Biochemist: The target is large ribosomal subunit protein uL23 from Buchnera aphidicola: MISEERLLKILLSPHVSEKTSISMEKFNTVVLKVLNNATKYEIKYAVKKIFDVDVDSIKTLKVKGKKKRQSNRIIQRSHWKKAYIKVKKGCNLDFIGNTE

The starting nanobody, numbered sequentially along its chain, is: QVQLQESGGGLVMTGGSLRLSCAVSGRGIILIRRAWFRQAPGKEREFVSGMYLARDITYSADSVKDRFTISRDKTKNTVYLQMNSLKPEDTAVYYCAAVVEDLDSDDDDDGINVYWGQGTQVTVSS

Here is the predicted structure of the unmutated complex.
């Protein structure tokens, strides 16, 4: 089964923008950055376990990590996955949070 | 090489307040997310509150969202959990966690790792 450590690694961050806020309000869809090798099952399980939110469907898109300069070297940041997560109607969406 | 140091736990009366702190130290890391979890005796560890660091987006479990607030001090790489209106049901060991990208790590998971503090006891008496 999915280990506790892996469970915590899967959900990296919410992806919040004006466009994603509209998707949340109109389509019950939230966008998260997730671990590159996360499966749809793992993402669904993690969202349910951590946020107690039932998931209707998930779509994913792989994103290549950006190169960044750190100190005297250029590094390749880890690849990640963008997850479009349609939640069931009436579910609590507070896991996106408040950006204030 | 990444280390988390928790502080601020203790004994408090019902209705009281505590502020937990968790500092992270380490070189060559990119902090992605900070979170607080807790584990009461005989129960599984449960999520309390978390923060996405790049945009200071916070989120909290429904059971605490009106009473607990996560915040941070960017200059010290420290997160705080302000706990108000404490109840006996909040008695637990509280753990901070950090999700980081370790740039010099040999880890198999592309350098994305979770680090945990040792925990700090919070006891709420009636």
């Amino acid at each position: 089964m999915i280990s506790e450590e892996r469970l915590l690694k899967i959900l990296l961050s919410p992806h919040v923008s004006e466009k994603t806020s509209i998707s949340m309000e109109k389509f019950n869809t939230v966008v998260l950055k997730v671990l590159n090798n996360a499966t749809k099952y793992e993402i669904k399980y993690a969202v349910k376990k951590i946020f107690d939110v039932d998931v209707d469907s998930i779509k994913t898109l792989k994103v290549k990590g950006k190169k960044k300069r750190q100190s005297n070297r250029i590094i390749q940041r880890s690849h990640w996955k963008k997850a479009y997560i349609k939640v069931k109607k009436g579910c609590n969406l507070d896991f996106i949070g408040n950006t204030e | 090489q990444v280390q988390l140091q928790e502080s601020g736990g203790g004994l408090v009366m019902t209705g009281g307040s505590l502020r937990l702190s968790c500092a992270v130290s380490g070189r060559g890391i990119i902090l992605i997310r900070r979170a607080w979890f807790r584990q009461a005796p005989g129960k599984e560890r449960e999520f309390v509150s978390g923060m996405y660091l790049a945009r200071d987006i916070t989120y909290s479990a429904d059971s605490v969202k009106d009473r607990f607030t996560i915040s941070r001090d960017k200059t010290k790489n420290t997160v705080y959990l302000q706990m108000n209106s404490l109840k006996p049901e909040d008695t637990a060991v509280y753990y901070c966690a950090a999700v980081v990208e370790d740039l010099d790590s040999d880890d198999d998971d592309d350098g994305i790792n979770v680090y945990w503090g040792q925990g700090t006891q919070v006891t709420v008496s009636s």

Structural biologist: Every structure and outcome here is a computed prediction, not a laboratory measurement.

Biochemist: Say we engineered I32E+R55V+D104F into the binder. Gain, loss, or no real change in predicted binding?

Structural biologist: No real change. The starting design has no reliable placement on the target. In the mutant, E32 grazes target L12, V55 rests on target P14, and F104 lies against target Q70, R73 and I75. These contacts bring no clear advantage, so the starting design remains the template that edits build on.

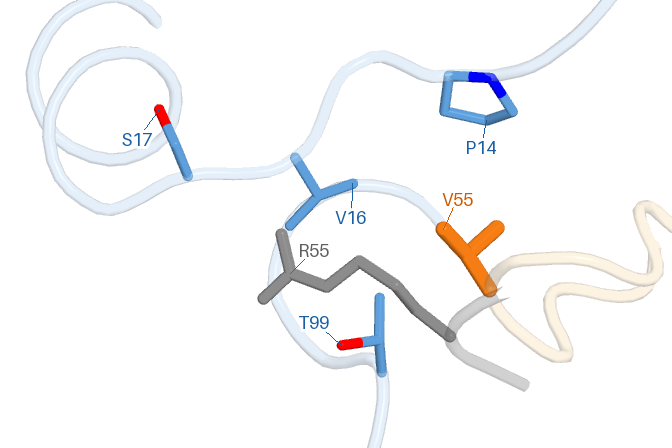
R55V near target P14, V16, S17 and T99, with the old side chain gray, the new one orange and target residues blue. Each close-up shows one of several predicted models, with close polar atoms joined by dashes; the text follows the consensus of the predictions, so the two can differ.

Biochemist: Briefly: I32L+Y52H+I57L and binding?

Structural biologist: They impair it, by prediction. Neither mutant nor template settles convincingly on the target, so contacts cannot explain the loss.

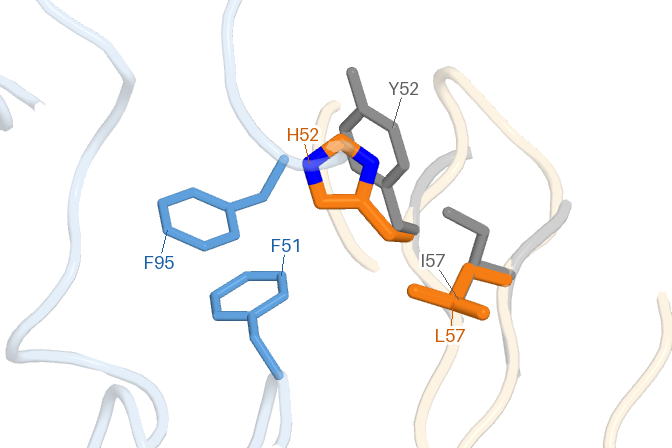
Y52H and I57L near target F51 and F95, with the old binder overlaid on the new pose.

Biochemist: Is the binder worse after D106E than the template is?

Structural biologist: No, it is predicted to bind about the same. The longer CDR3 side chain keeps its charge and finds no consistent partner. The template stays.

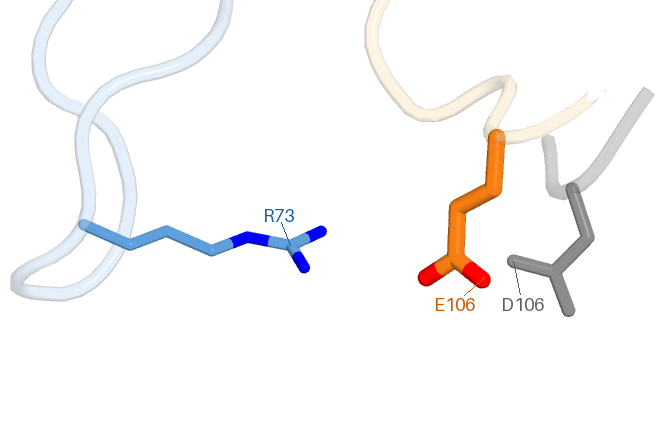
D106E near target R73, with the old binder overlaid on the new pose.

Biochemist: Say we introduce G28N+N113D. Gain, loss, or no real change?

Structural biologist: A predicted gain, and this becomes the template. The previously uncertain binder now has a defined pose. N28 in CDR1 hydrogen-bonds to target Q70, while D113 in CDR3 forms a salt bridge with target K9, despite the like charge of target E5 nearby. Either edit could be responsible.

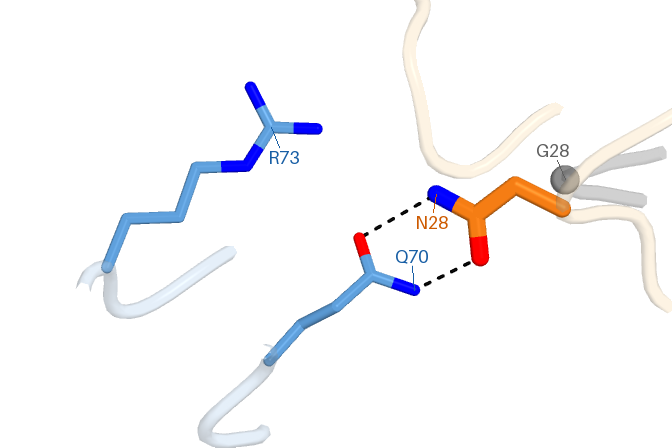
G28N near target Q70 and R73.

Biochemist: What do N28Y+R55P+D104N do to binding?

Structural biologist: They impair it in the model, and the pose becomes uncertain. In the template, N28 bonds to target Q70, R55 touches target V16 and hydrogen-bonds to its backbone, and D104 pairs with target R73. Proline cannot donate that bond and asparagine lacks the charge, but the blame cannot be divided.

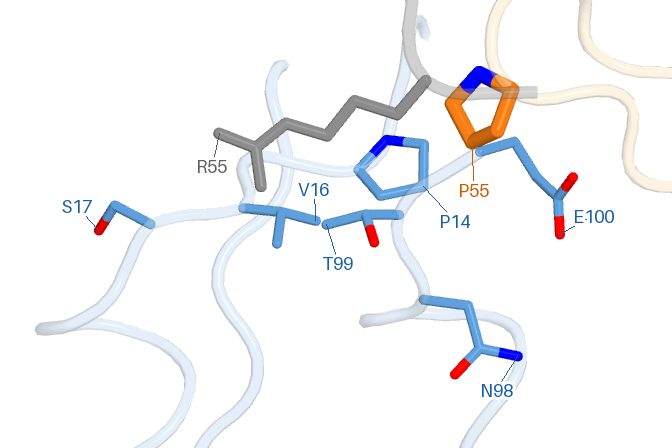
R55P near target P14, V16, S17 and N98 to E100.

Biochemist: Is the binder worse after I57F?

Structural biologist: No, it is predicted to bind better, and I57F joins the template. This CDR2 position trades contacts with target P14 and G97 for target F51 and F95. A ring probably suits that aromatic patch well enough to offset what is lost elsewhere: binder R55, Y59 and L103 stop pressing on target V16, F95 and I75, respectively.

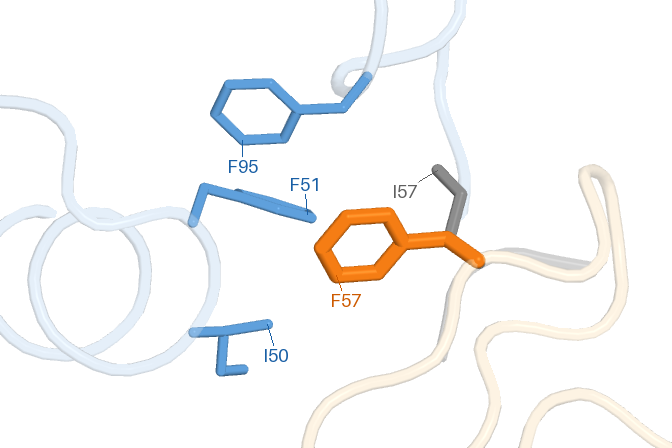
I57F near target I50, F51 and F95, with the old binder overlaid on the new pose.

Biochemist: Suppose we make L103I. Gain, loss, or no real change?

Structural biologist: A large predicted loss. L103 in CDR3 lies against target R77, and with isoleucine the binder has no dependable pose. The two residues are equally large, so branching next to the backbone may disturb the loop's shape.

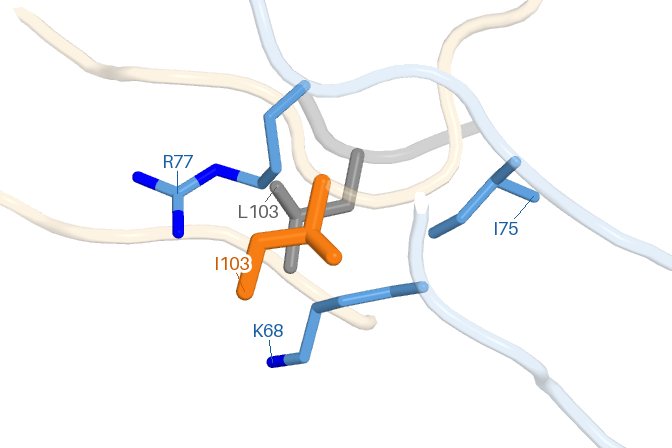
L103I near target K68, I75 and R77, with the mutant overlaid on the earlier pose.

Biochemist: Briefly: L103I+S105R?

Structural biologist: They severely impair predicted binding. Binder S105 has no lasting target contact, and arginine there fails to restore a pose. Since L103I alone is so costly, we learn little about S105R.

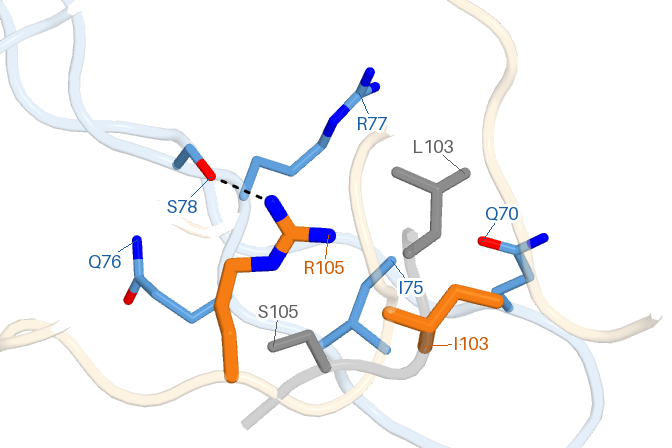
L103I and S105R near target Q70 and I75 to S78.

Biochemist: Does I32W leave a worse binder than the template?

Structural biologist: Yes, far worse by prediction. I32 in CDR1 sits against target L12, and tryptophan leaves the placement unresolved. Its bulky rings may simply not fit.

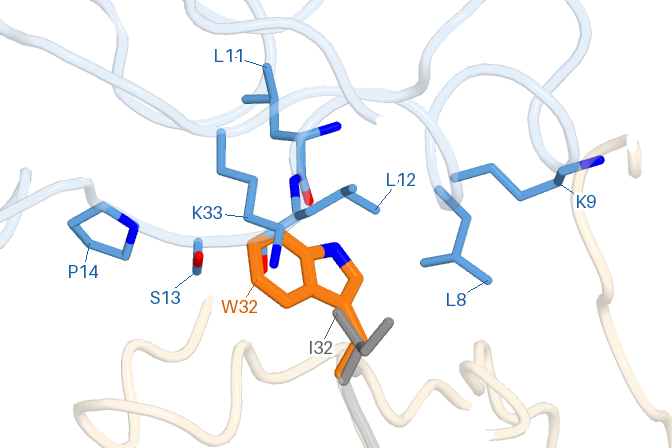
I32W near target L8, K9, L11 to P14 and K33, with the mutant overlaid on the earlier pose.

Biochemist: Say we put in I30D. Gain, loss, or no real change?

Structural biologist: A predicted loss. I30 only brushes target R77, whereas D30 forms a salt bridge with it. Binder Y52 also gains a hydrogen bond to the target L11 backbone, R55 gains contact with target P14 and V16, and D113 escapes target E5. These changes look helpful, so they do not explain the result.

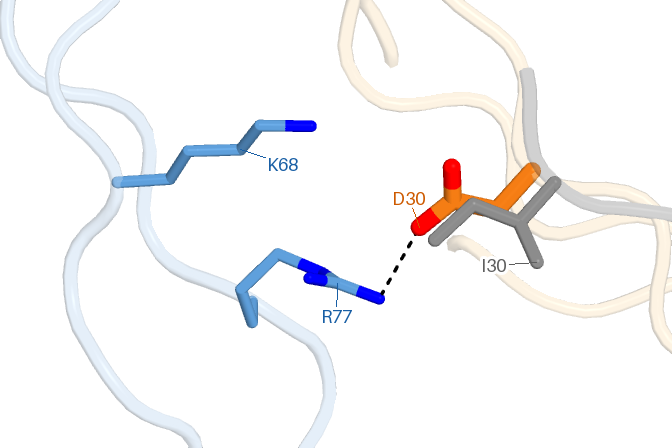
I30D near target K68 and R77.

Biochemist: How do I32E+Y52F+A54S affect binding?

Structural biologist: They improve it in the model, and all three enter the template. Binder position 32, previously against target L12, now makes a salt bridge with target K33. F52 keeps the tyrosine's contacts with target S13, P14 and F51 and adds L11 and L12, a largely nonpolar surface that may suit a ring without a hydroxyl. S54 skims target S13 as well as P14. Binder I30 also settles against target R77, and R55 against target P14 and V16. No single edit can take the credit.

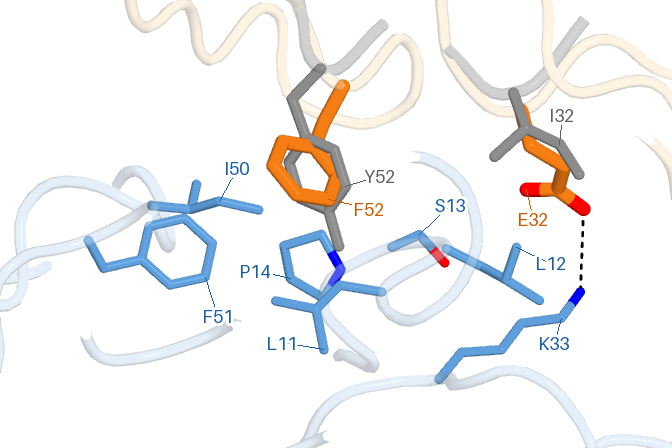
Y52F and I32E near target L11 to P14, K33, I50 and F51.

Biochemist: Is the binder worse with D113E?

Structural biologist: No, predicted binding is about the same. Glutamate keeps the salt bridge with target K9 and avoids the close approach to target E5. Either acid seems to serve, and the template keeps D113.

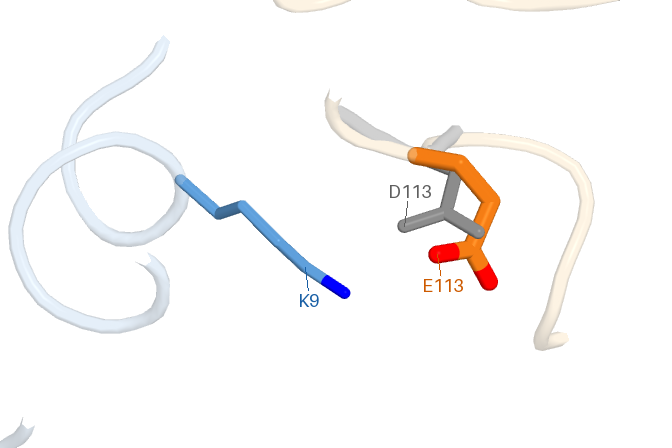
D113E beside target K9.

Biochemist: Say we engineered in F52I+E101T. Gain, loss, or no real change?

Structural biologist: A large predicted loss, with no trustworthy pose. Binder F52 covers target L11 to P14 and F51. E101 in CDR3 forms a salt bridge with target R77 and hydrogen-bonds to both the backbone and side chain of target S78. Isoleucine offers less surface and threonine lacks the reach and charge, so either could be damaging.

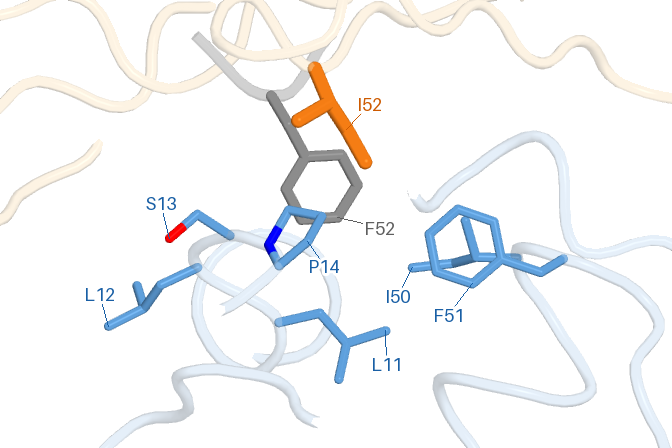
F52I near target L11 to P14, I50 and F51.

Biochemist: Briefly: F57W+Y59I and binding?

Structural biologist: They greatly impair it, by prediction. W57 keeps target F95 but leaves F51, reaching P14 and I96 and hydrogen-bonding to the I96 backbone. Binder position 59 shifts from target I50 to F51. Binder R33 and V99 also lose their packing against target L8 and K9, respectively, so the rearrangement may loosen the hold on that helix.

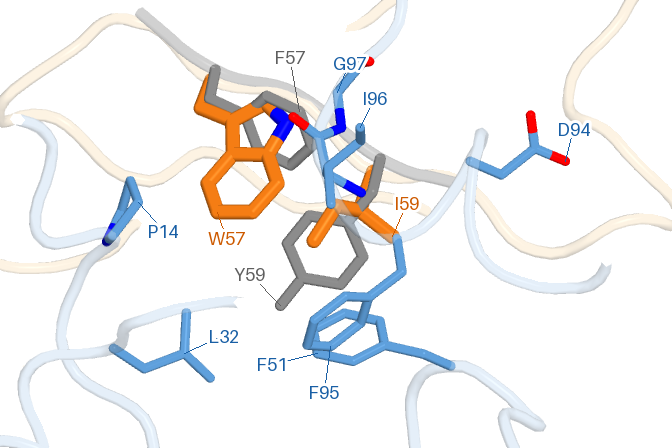
F57W and Y59I near target P14, L32, F51 and D94 to G97, with the old binder overlaid on the new pose.

Biochemist: Is the binder worse after D108N+G111A than the template is?

Structural biologist: No, it is expected to bind about the same. D108 just grazes target Q76, while N108 hydrogen-bonds to it, rests against target H79, and bonds through its backbone to target S78 and H79. Binder position 111 skims target S78 either way. The extra bonds may only replace bonds to water, and neither edit is kept.

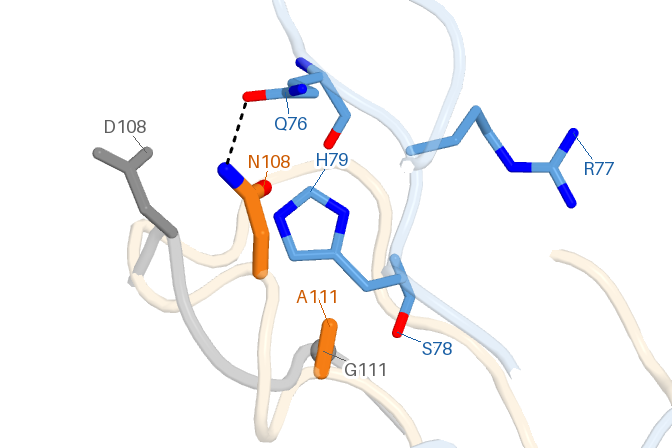
D108N and G111A near target Q76 to H79.

Biochemist: Suppose we make V99I+D110L. Gain, loss, or no real change?

Structural biologist: A predicted loss. Binder V99 touches target L8 and K9, but isoleucine retains only L8. Binder F37 loses target E4, although Y59 gains target F51 and W116 gains target L8. Binder position 110 has no stable contact in either form. Crowding at the helix or an exposed leucine could be the cause.

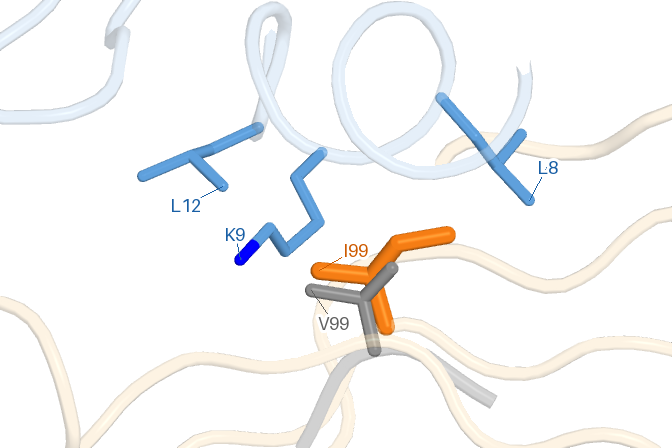
V99I near target L8, K9 and L12.

Biochemist: Briefly: Y59I on its own?

Structural biologist: It severely impairs predicted binding. Y59 in CDR2 leans on target I50, and the shorter, branched isoleucine leaves no credible pose, suggesting that the ring's reach matters. This edit could account for the F57W+Y59I loss by itself, leaving F57W unjudged.

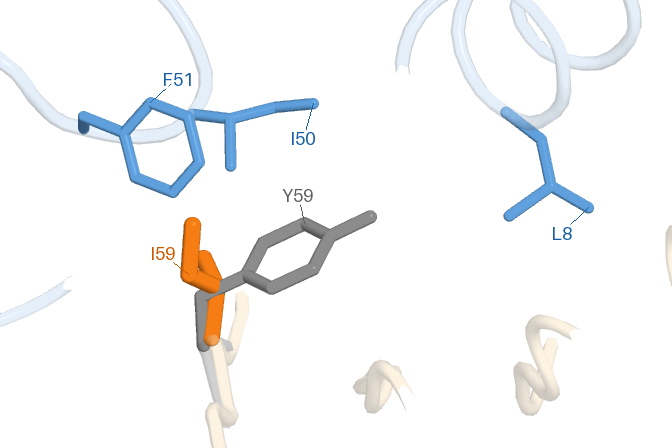
Y59I near target L8, I50 and F51, with the mutant overlaid on the earlier pose.

Biochemist: Is the binder worse after R55V alone?

Structural biologist: No, it is predicted to bind better, and this becomes the template. Arginine touches target P14 and V16, while valine keeps only P14. A compact nonpolar group may sit against proline at less cost than a flexible, charged one. The same edit brought no net gain in the first mutant, so its benefit may depend on the surrounding residues.

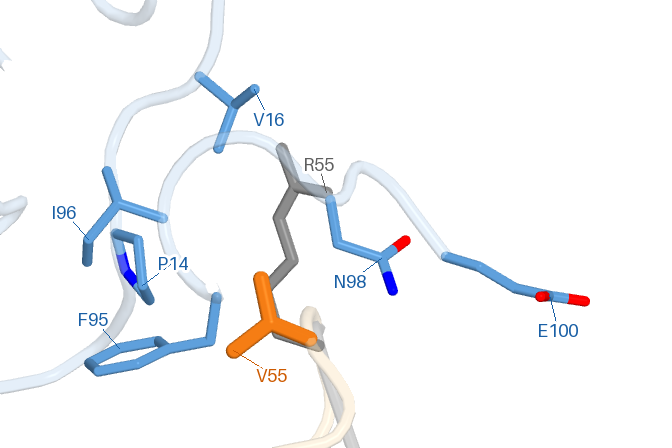
R55V near target P14, V16, F95, I96, N98 and E100.

Biochemist: Say we introduce A35V. Gain, loss, or no real change?

Structural biologist: A predicted loss. Both side chains meet target L8. With valine, binder W116 gains contacts with target E5 and L8, and D113 moves clear of E5, but binder V99 loses target K9 and V114 loses target E5. The added bulk probably shifts how the helix sits.

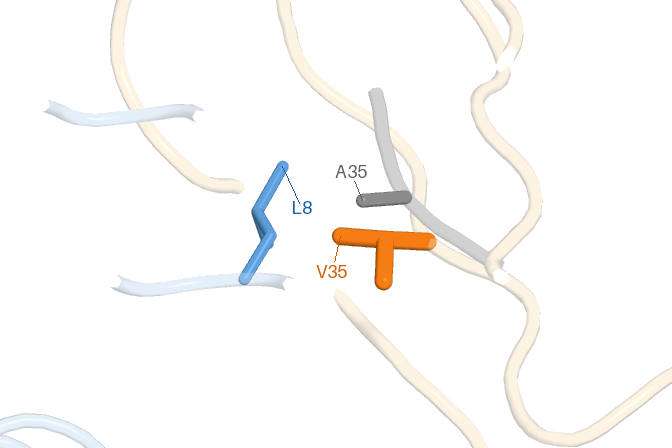
A35V beside target L8.

Biochemist: Which design comes out best overall?

Structural biologist: The one carrying G28N+I32E+Y52F+A54S+R55V+I57F+N113D. It is predicted to bind far better than the start, with moderate confidence in its interface.

Its sequence is: QVQLQESGGGLVMTGGSLRLSCAVSGRNIILERRAWFRQAPGKEREFVSGMFLSVDFTYSADSVKDRFTISRDKTKNTVYLQMNSLKPEDTAVYYCAAVVEDLDSDDDDDGIDVYWGQGTQVTVSS

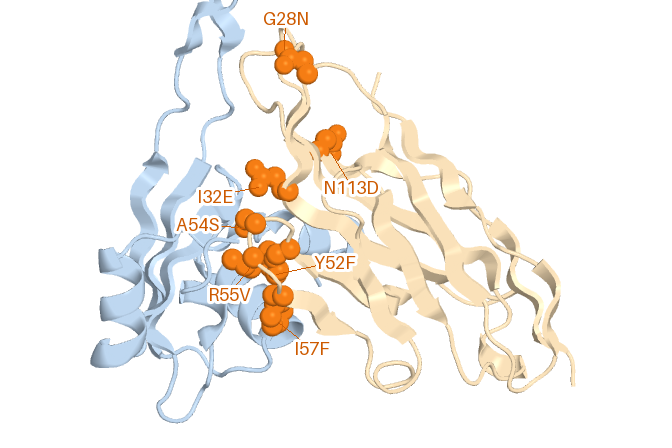
The whole final complex, with the target pale blue, the binder pale orange and side chains that differ from the start as orange spheres.

Biochemist: What does this target want from a binder?

Structural biologist: The predictions favor aromatic rings over its nonpolar surface: binder F52 across target L11 to P14, I50 and F51, F57 against target F51 and F95, and Y59 on target I50. Beside them, a compact V55 suits target P14.

At the target helix bearing L8, they favor a small A35, with binder F37, V99 and V114 packing nearby and R33 hydrogen-bonding to the backbone of target L8 and L11. Binder I112 adds nonpolar contact with target L12 and L35.

Acidic binder residues meet the target's positive charges: E32 with K33, E101 with R77, D104 with R73, and either acid at position 113 with K9. Most of these pairs are not tested singly.

The predictions argue against tryptophan at binder position 32, valine at 35, and isoleucine in place of Y59 or L103, even though L103 has no direct contact in the best design. They also prefer isoleucine to aspartate at binder position 30, so an extra salt bridge is not enough reason to keep an edit.